# Substitutions at the interface of a minibinder for an RlpA-like barrel

## The starting design

The target was an RlpA-like protein containing a double-psi beta-barrel domain, from Dothideomycetes, and the starting design was an 83-residue minibinder. All structures and outcomes described here are model predictions, plausible but untested by experiment.

Target sequence: MAASGTEYSGDLTWYDVGLGACGLTSVDGDHIVAISHVIFDAYSTGNPNTNPLCGKYVTITGKDGQAYQAKVVDRCVGCAEADLDLSHEFFNSVTSNGDGRVAGMSWTWN

Starting design: MRELAKRVLEKLIELQPEDFEDYSADDFEILSFEEEGGRYRLLVRDKKGDIYIFRIAPHYKGKYKVRIIDEYGNTYNFEIPRQ

The two are predicted to dock like this:
């Protein structure tokens, strides 16, 4: 498991989901995440579909104080290390209808 | 559309220098594009012959969200800021 016990703080935003780096196709509202290339590429195997982080889960503390689970399916090159990119409806839930990008969101690996 | 595509390519090269060392936007050729509801889908080929699908969509505060996937499954997701 990558980053066991590490707590991250970063920006959350959303993207138009579809076929991702992990070889899975996602639709809006799915509880999925694209993680930064900084983290994703550290575990590169040469084939993004076989990255060992694919299918792993993170837990995000939402603006409402609730825990939200998200499965890693994709890679974000515009993200700082601890930033997360979510499906749009899921982002709205996690951020209590935040405006496109919400800073200071805490998350950890499961 | 040509100008937007150039902005996208320049940002891609900036964000992923290890993949695009010594590239410029001119090293990419737009093979086709579709536009629907302010969203763009481009088929792009680079100087090495690699093929990419670009999806460019409106995002918050007038930005664009860009989603690129190459033929090997690599993805490049990022924003293009407002001017």

The binder met the target mainly through its beta strands. On strand 5, Thr75 and Asn77 hydrogen-bonded along the target's Asp74–Gly78 stretch, while Leu15, Gln16, Tyr76 and Phe78 gathered around target Val77. The binder's Arg39, Lys65, Arg67 and Glu79 formed salt bridges with the target's Asp16, Asp85, Asp74 and Arg101, respectively. Each candidate was made from the best design so far and compared with it.

## Around target Val77

Applied to this binder, Q16V was predicted to benefit binding. In the loop after helix 1, glutamine had hydrogen-bonded to target Arg75 and rested against target Val77. Valine kept only the latter contact, and binder Arg67 lost a bond to the backbone of target Asp16. A compact hydrophobic residue may suit this spot, although the contacts alone did not explain the gain. Q16V was carried forward.

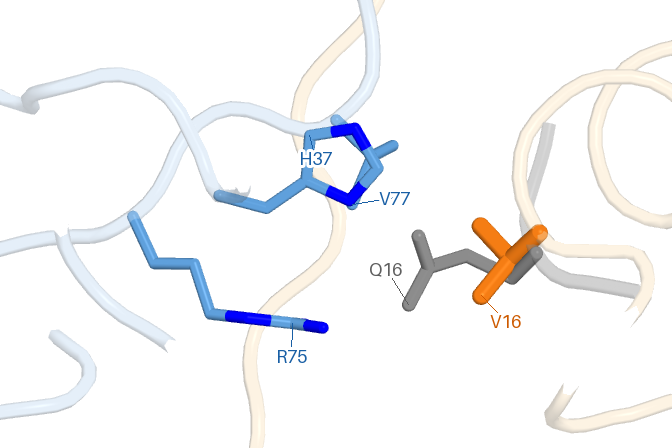
Q16V near target His37, Arg75 and Val77, with the old side chain in gray, the new one in orange and target residues in blue. Here and below, any dashes link polar atoms that lie close in one sampled model; the discussion ignores those that don't recur across predictions.

D19Q with N77E amounted to a large loss in predicted binding. Binder loop residue 19 gave up a marginal contact with target Arg75. Asn77 had paired backbone to backbone with target Val77 and Gly78. Glutamate still bonded to their backbone but brought a negative charge near target Asp85, and the binder shifted position. Repulsion plausibly contributed, though neither substitution was tested alone.

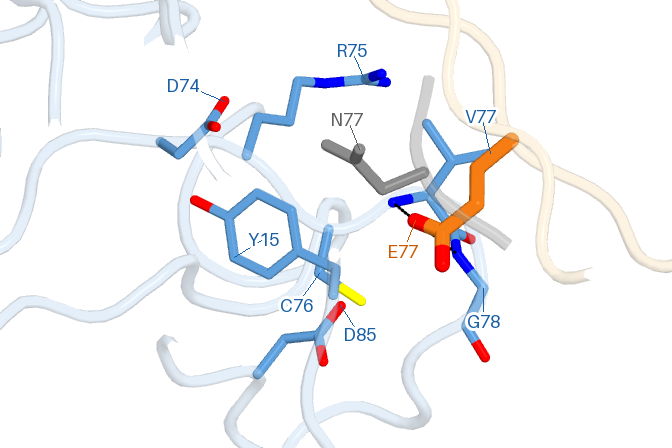
N77E beside target Tyr15, Val77, Gly78 and Asp85.

For E18R with Y76V, the predicted consequence for complex formation was a severe setback. The binder's loop residue Glu18 had lain near the like-charged target Asp41, and Tyr76 had covered target Val77. Reversing the charge might have eased repulsion while shrinking the ring sacrificed packing, but the model found no reliable arrangement in which to check this.

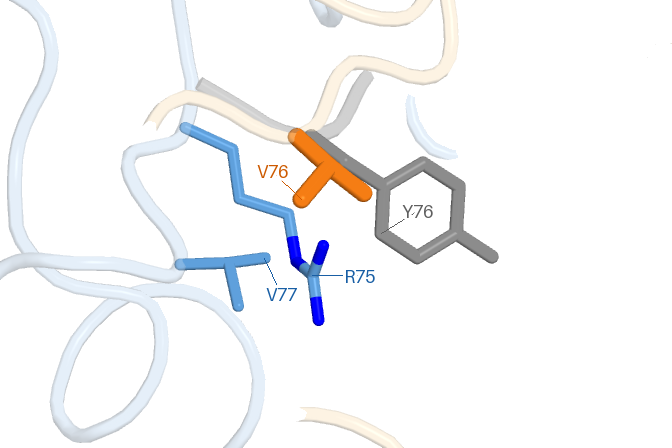
Y76V with target Arg75 and Val77.

## The binder's sheet and the target's loops

Owing to K65N and T75Y, the modelled complex weakened sharply and could no longer be positioned with confidence. Lys65, on strand 4, had bridged to target Asp85, which neutral asparagine cannot do. Thr75 had fitted against target Gly20, Ala21 and Asp74, where tyrosine was probably too bulky. Either substitution could have been responsible.

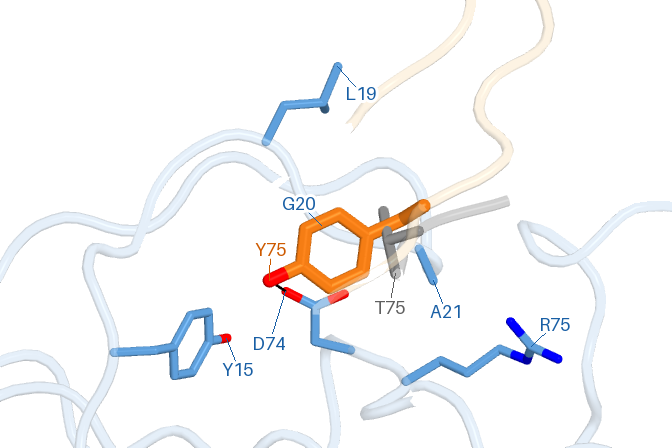
T75Y among target Gly20, Ala21, Asp74 and Arg75.

R39K with Y60N was predicted to be highly detrimental, again leaving the binder's placement uncertain. Arg39, on strand 2, had paired with target Asp16, and Tyr60, on strand 3, had lain against target Gly100 and Arg101, hydrogen-bonding to the latter. Lysine preserves charge, whereas asparagine removes a broad aromatic surface, making Y60N the likelier, but unproven, cause.

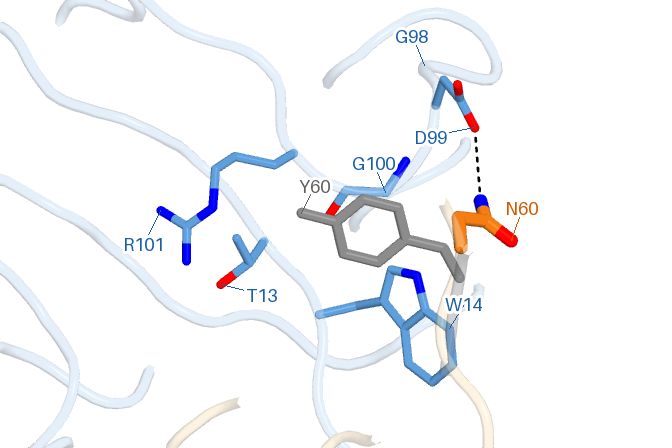
Y60N near target Asp99, Gly100 and Arg101.

T75I with Y76W represented a major loss in computed binding. Tryptophan still touched target Val77, and isoleucine retained the backbone bond to target Arg75. Without threonine's hydroxyl, however, the hydrogen bond to target Asp74 disappeared, and packing narrowed to target Gly20. This suggested that threonine contributed more than its branched shape, though the tryptophan may also have mattered.

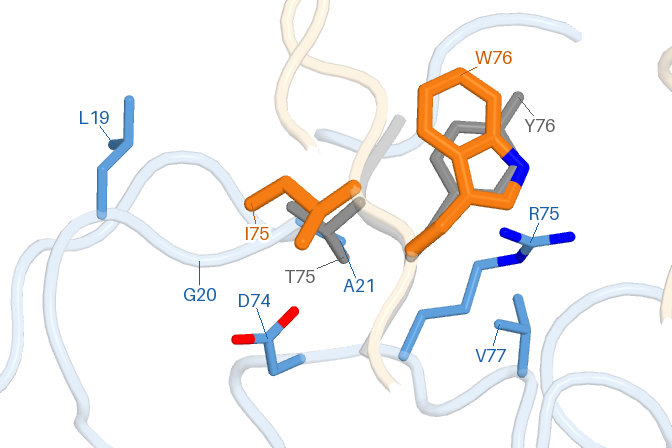
T75I and Y76W with target Gly20, Ala21, Asp74, Arg75 and Val77.

The expected effect of R67P on complex formation was strongly unfavorable. On strand 4, arginine had bridged to target Asp74, touched target Gly18 and bonded to the backbone of target Leu19. Proline merely rested against target Tyr15, and binder Leu15 and Val16 lost contact with target Val77. Proline donates no hydrogen bonds and fits poorly within strands, both of which probably counted against it.

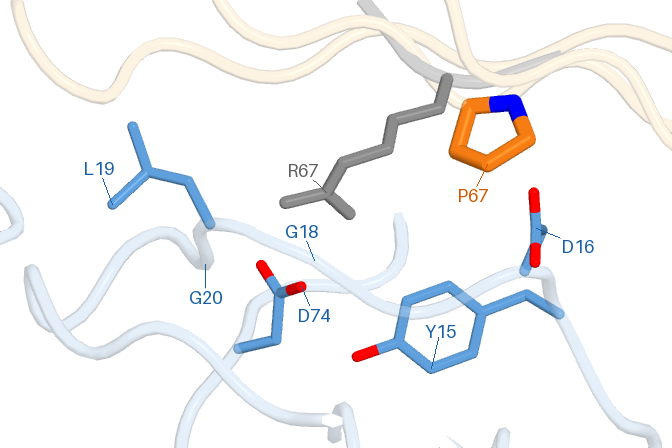
R67P among target Tyr15, Gly18, Leu19 and Asp74.

With I69N, the modelled complex remained about as stable as before. Further along strand 4, hydrophobic packing against target Leu19 gave way to a hydrogen bond with that residue's backbone. One contact apparently compensated for the other, and Ile69 was retained.

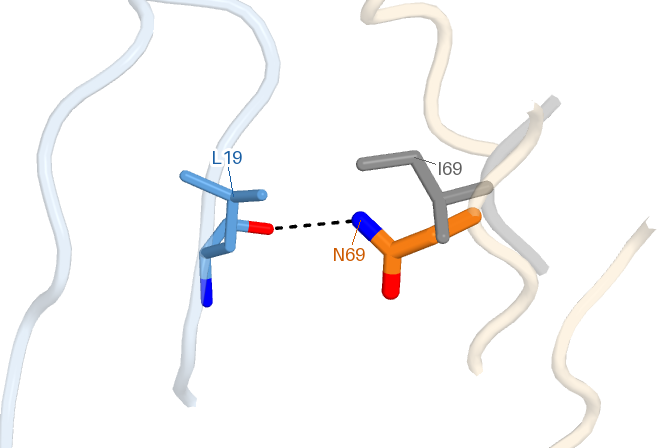
I69N beside target Leu19.

Applied alone, R55K was predicted to impair binding. Arginine, on strand 3, had only grazed target Asp16, and lysine made no lasting contact. Elsewhere, binder Ile69 left target Leu19, while binder Asp19 gained a salt bridge to target Arg75. These mixed changes offered no clear explanation.

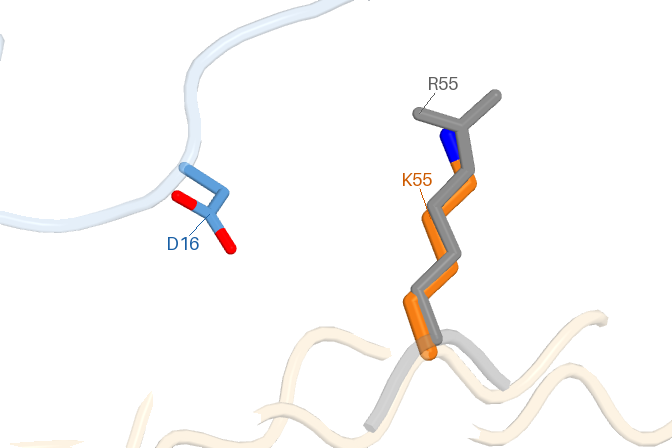
R55K near target Asp16.

## The Val77 cluster and the Arg101 edge

L15I with F78M came at a heavy cost to predicted binding, and no dependable complex emerged. Leu15, on helix 1, and Phe78, on strand 5, had both packed against target Val77. Since the replacements were also hydrophobic, shape probably mattered at one or both positions, or isoleucine suited the helix less well.

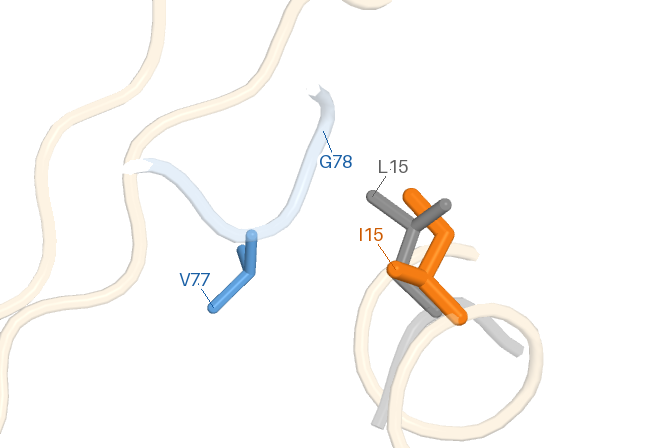
L15I with target Val77 and Gly78.

For Y76R, the computed consequence was a steep decline in complex formation, with the binder's position unresolved. Tyrosine had offered a flat ring to target Val77. A flexible, charged arginine was presumably a poor substitute against that nonpolar side chain, and the nearby target Arg75 may have repelled it.

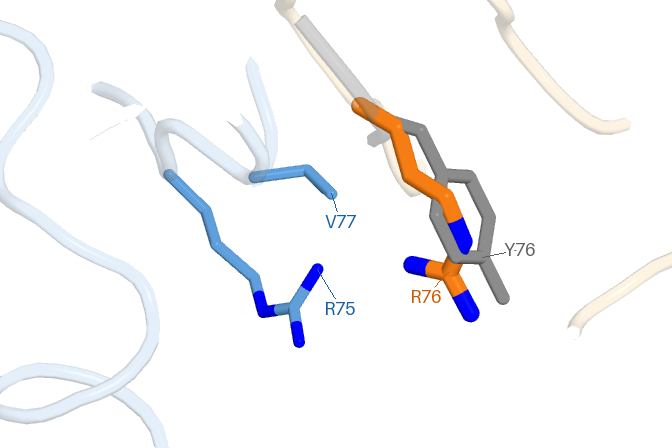
Y76R near target Arg75 and Val77.

Owing to R55K and Y60R together, the predicted complex weakened greatly. Lys55 again found no stable partner. Arg60 still lay against target Gly100 and Arg101, but replaced tyrosine's hydrogen bond to Arg101 with a close approach of positive charges. The loss exceeded that of R55K alone, implicating Y60R.

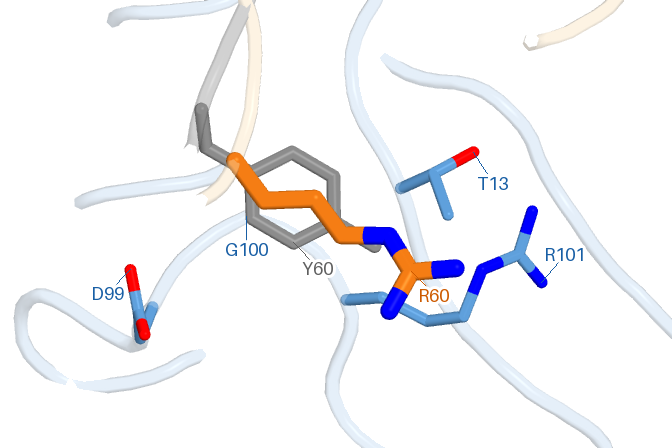
Y60R with target Asp99, Gly100 and Arg101.

## Around target Asp16 and Asp74

In this binder, E18Q with T75S was predicted to harm binding substantially. Glutamine removed the like-charge pairing with target Asp41. Serine kept the hydrogen bond to target Asp74 and the backbone bond to target Arg75, but lost packing against target Gly20 and Asp74 and a second bond to Arg75. Threonine's methyl group may help seat the hydroxyl, although E18Q could not be excluded as a cause.

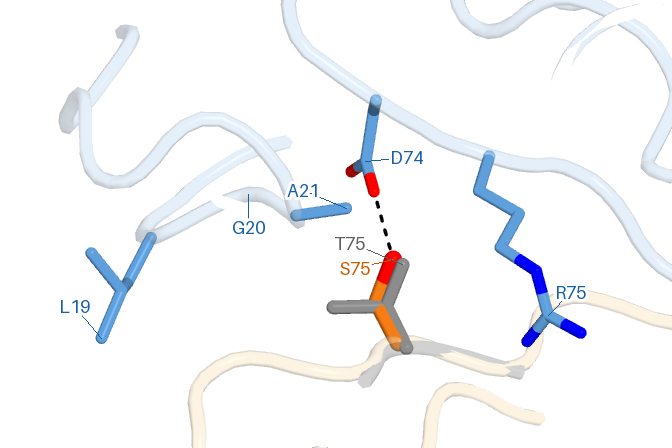
T75S among target Gly20, Ala21, Asp74 and Arg75.

S32A with A57V registered as a gain in predicted binding. Binder position 32, on strand 1, had no persistent target contact before or after. On strand 3, valine packed against target Asp16, which alanine had scarcely reached. Nearby, binder His59 and Tyr60 added contacts with target Gly100 and Asp99, respectively, although Thr75 lost one bond to target Arg75. Closer packing was a plausible explanation, but neither substitution was isolated. Both were carried forward.

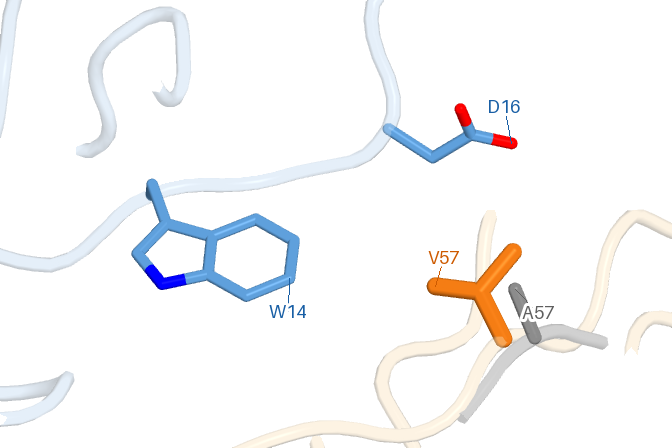
A57V beside target Trp14 and Asp16.

The predicted consequence of R55K with R67H was improved complex formation. Lys55 now packed against target Asp16 and hydrogen-bonded to the backbone of target Asp16 and Val17. His67 exchanged arginine's salt bridge for a hydrogen bond to target Asp74, and its loop contacts for packing against target Tyr15. Binder Val57 also reached target Trp14 and Thr75 regained its bond, while Leu15 left target Val77. Given the earlier loss with R55K, lysine's value apparently depended on its surroundings, perhaps because the shorter histidine made room for it. Both substitutions were kept.

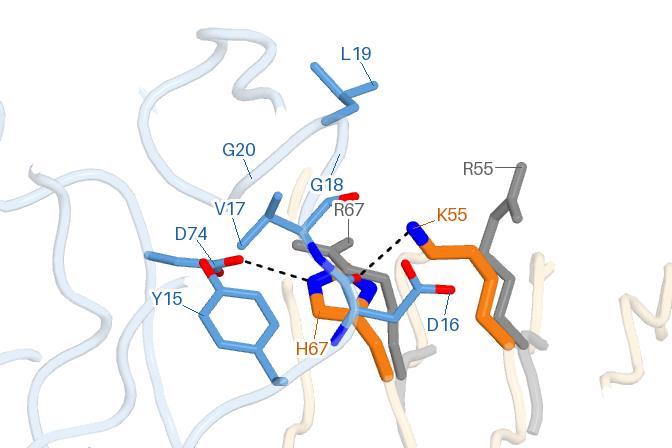
R67H and R55K with target Tyr15, Asp16, Val17 and Asp74.

As a result of T75Q, the modelled complex became much weaker. Glutamine bonded to the backbone of target Leu19 and Gly20, but lost threonine's packing and hydrogen bond with target Asp74. Binder His67 lost its bond to Asp74 as well. The longer side chain seemed to reach past this partner, and Thr75 was retained.

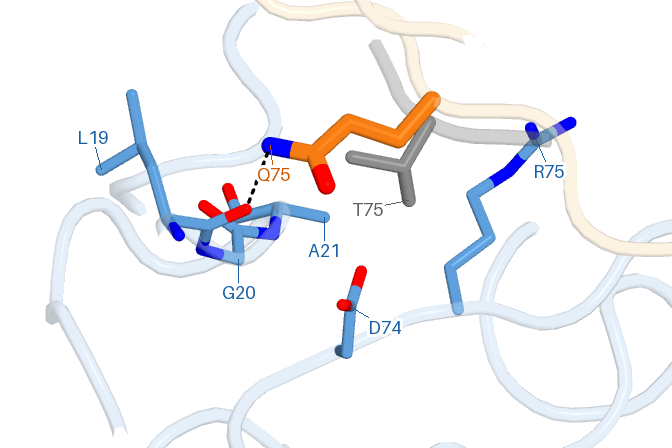
T75Q among target Leu19, Gly20, Ala21, Asp74 and Arg75.

## What the target wants from a binder

The best design overall carried Q16V, S32A, R55K, A57V and R67H. It had a confidently modelled interface and was predicted to bind far better than the starting design.

Final design: MRELAKRVLEKLIELVPEDFEDYSADDFEILAFEEEGGRYRLLVRDKKGDIYIFKIVPHYKGKYKVHIIDEYGNTYNFEIPRQ

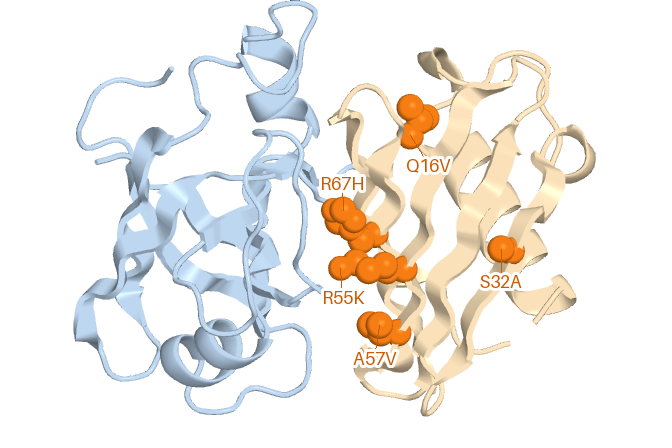
The final complex, with the target in pale blue, the binder in pale orange and side chains that differ from the start as orange spheres.

The predictions favored a binder strand paired with the target's Arg75–Gly78 stretch, with threonine at position 75 supplying both a hydroxyl for target Asp74 and a compact fit against target Gly20 and Ala21. They also favored neutral Asn77 and a hydrophobic cluster of Val16, Tyr76 and Phe78 around target Val77.

Across the binder's sheet, the preferred design placed His67 against target Tyr15 and Asp74, Val57 against target Trp14 and Asp16, and Tyr60 over target Asp99–Arg101. Lys55 was favored only alongside Val57 and His67. Binder Arg39, Lys65 and Glu79 kept their salt bridges to target Asp16, Asp85 and Arg101, though their individual importance was not established. Position 69 accepted either isoleucine or asparagine.

The predictions argued most directly against glutamine at binder position 75, arginine at 76 and proline at 67. Paired substitutions further cautioned against other replacements of Thr75, reshaping the Val77 cluster through Leu15 and Phe78, and placing negative charge near target Asp85 or positive charge near target Arg101.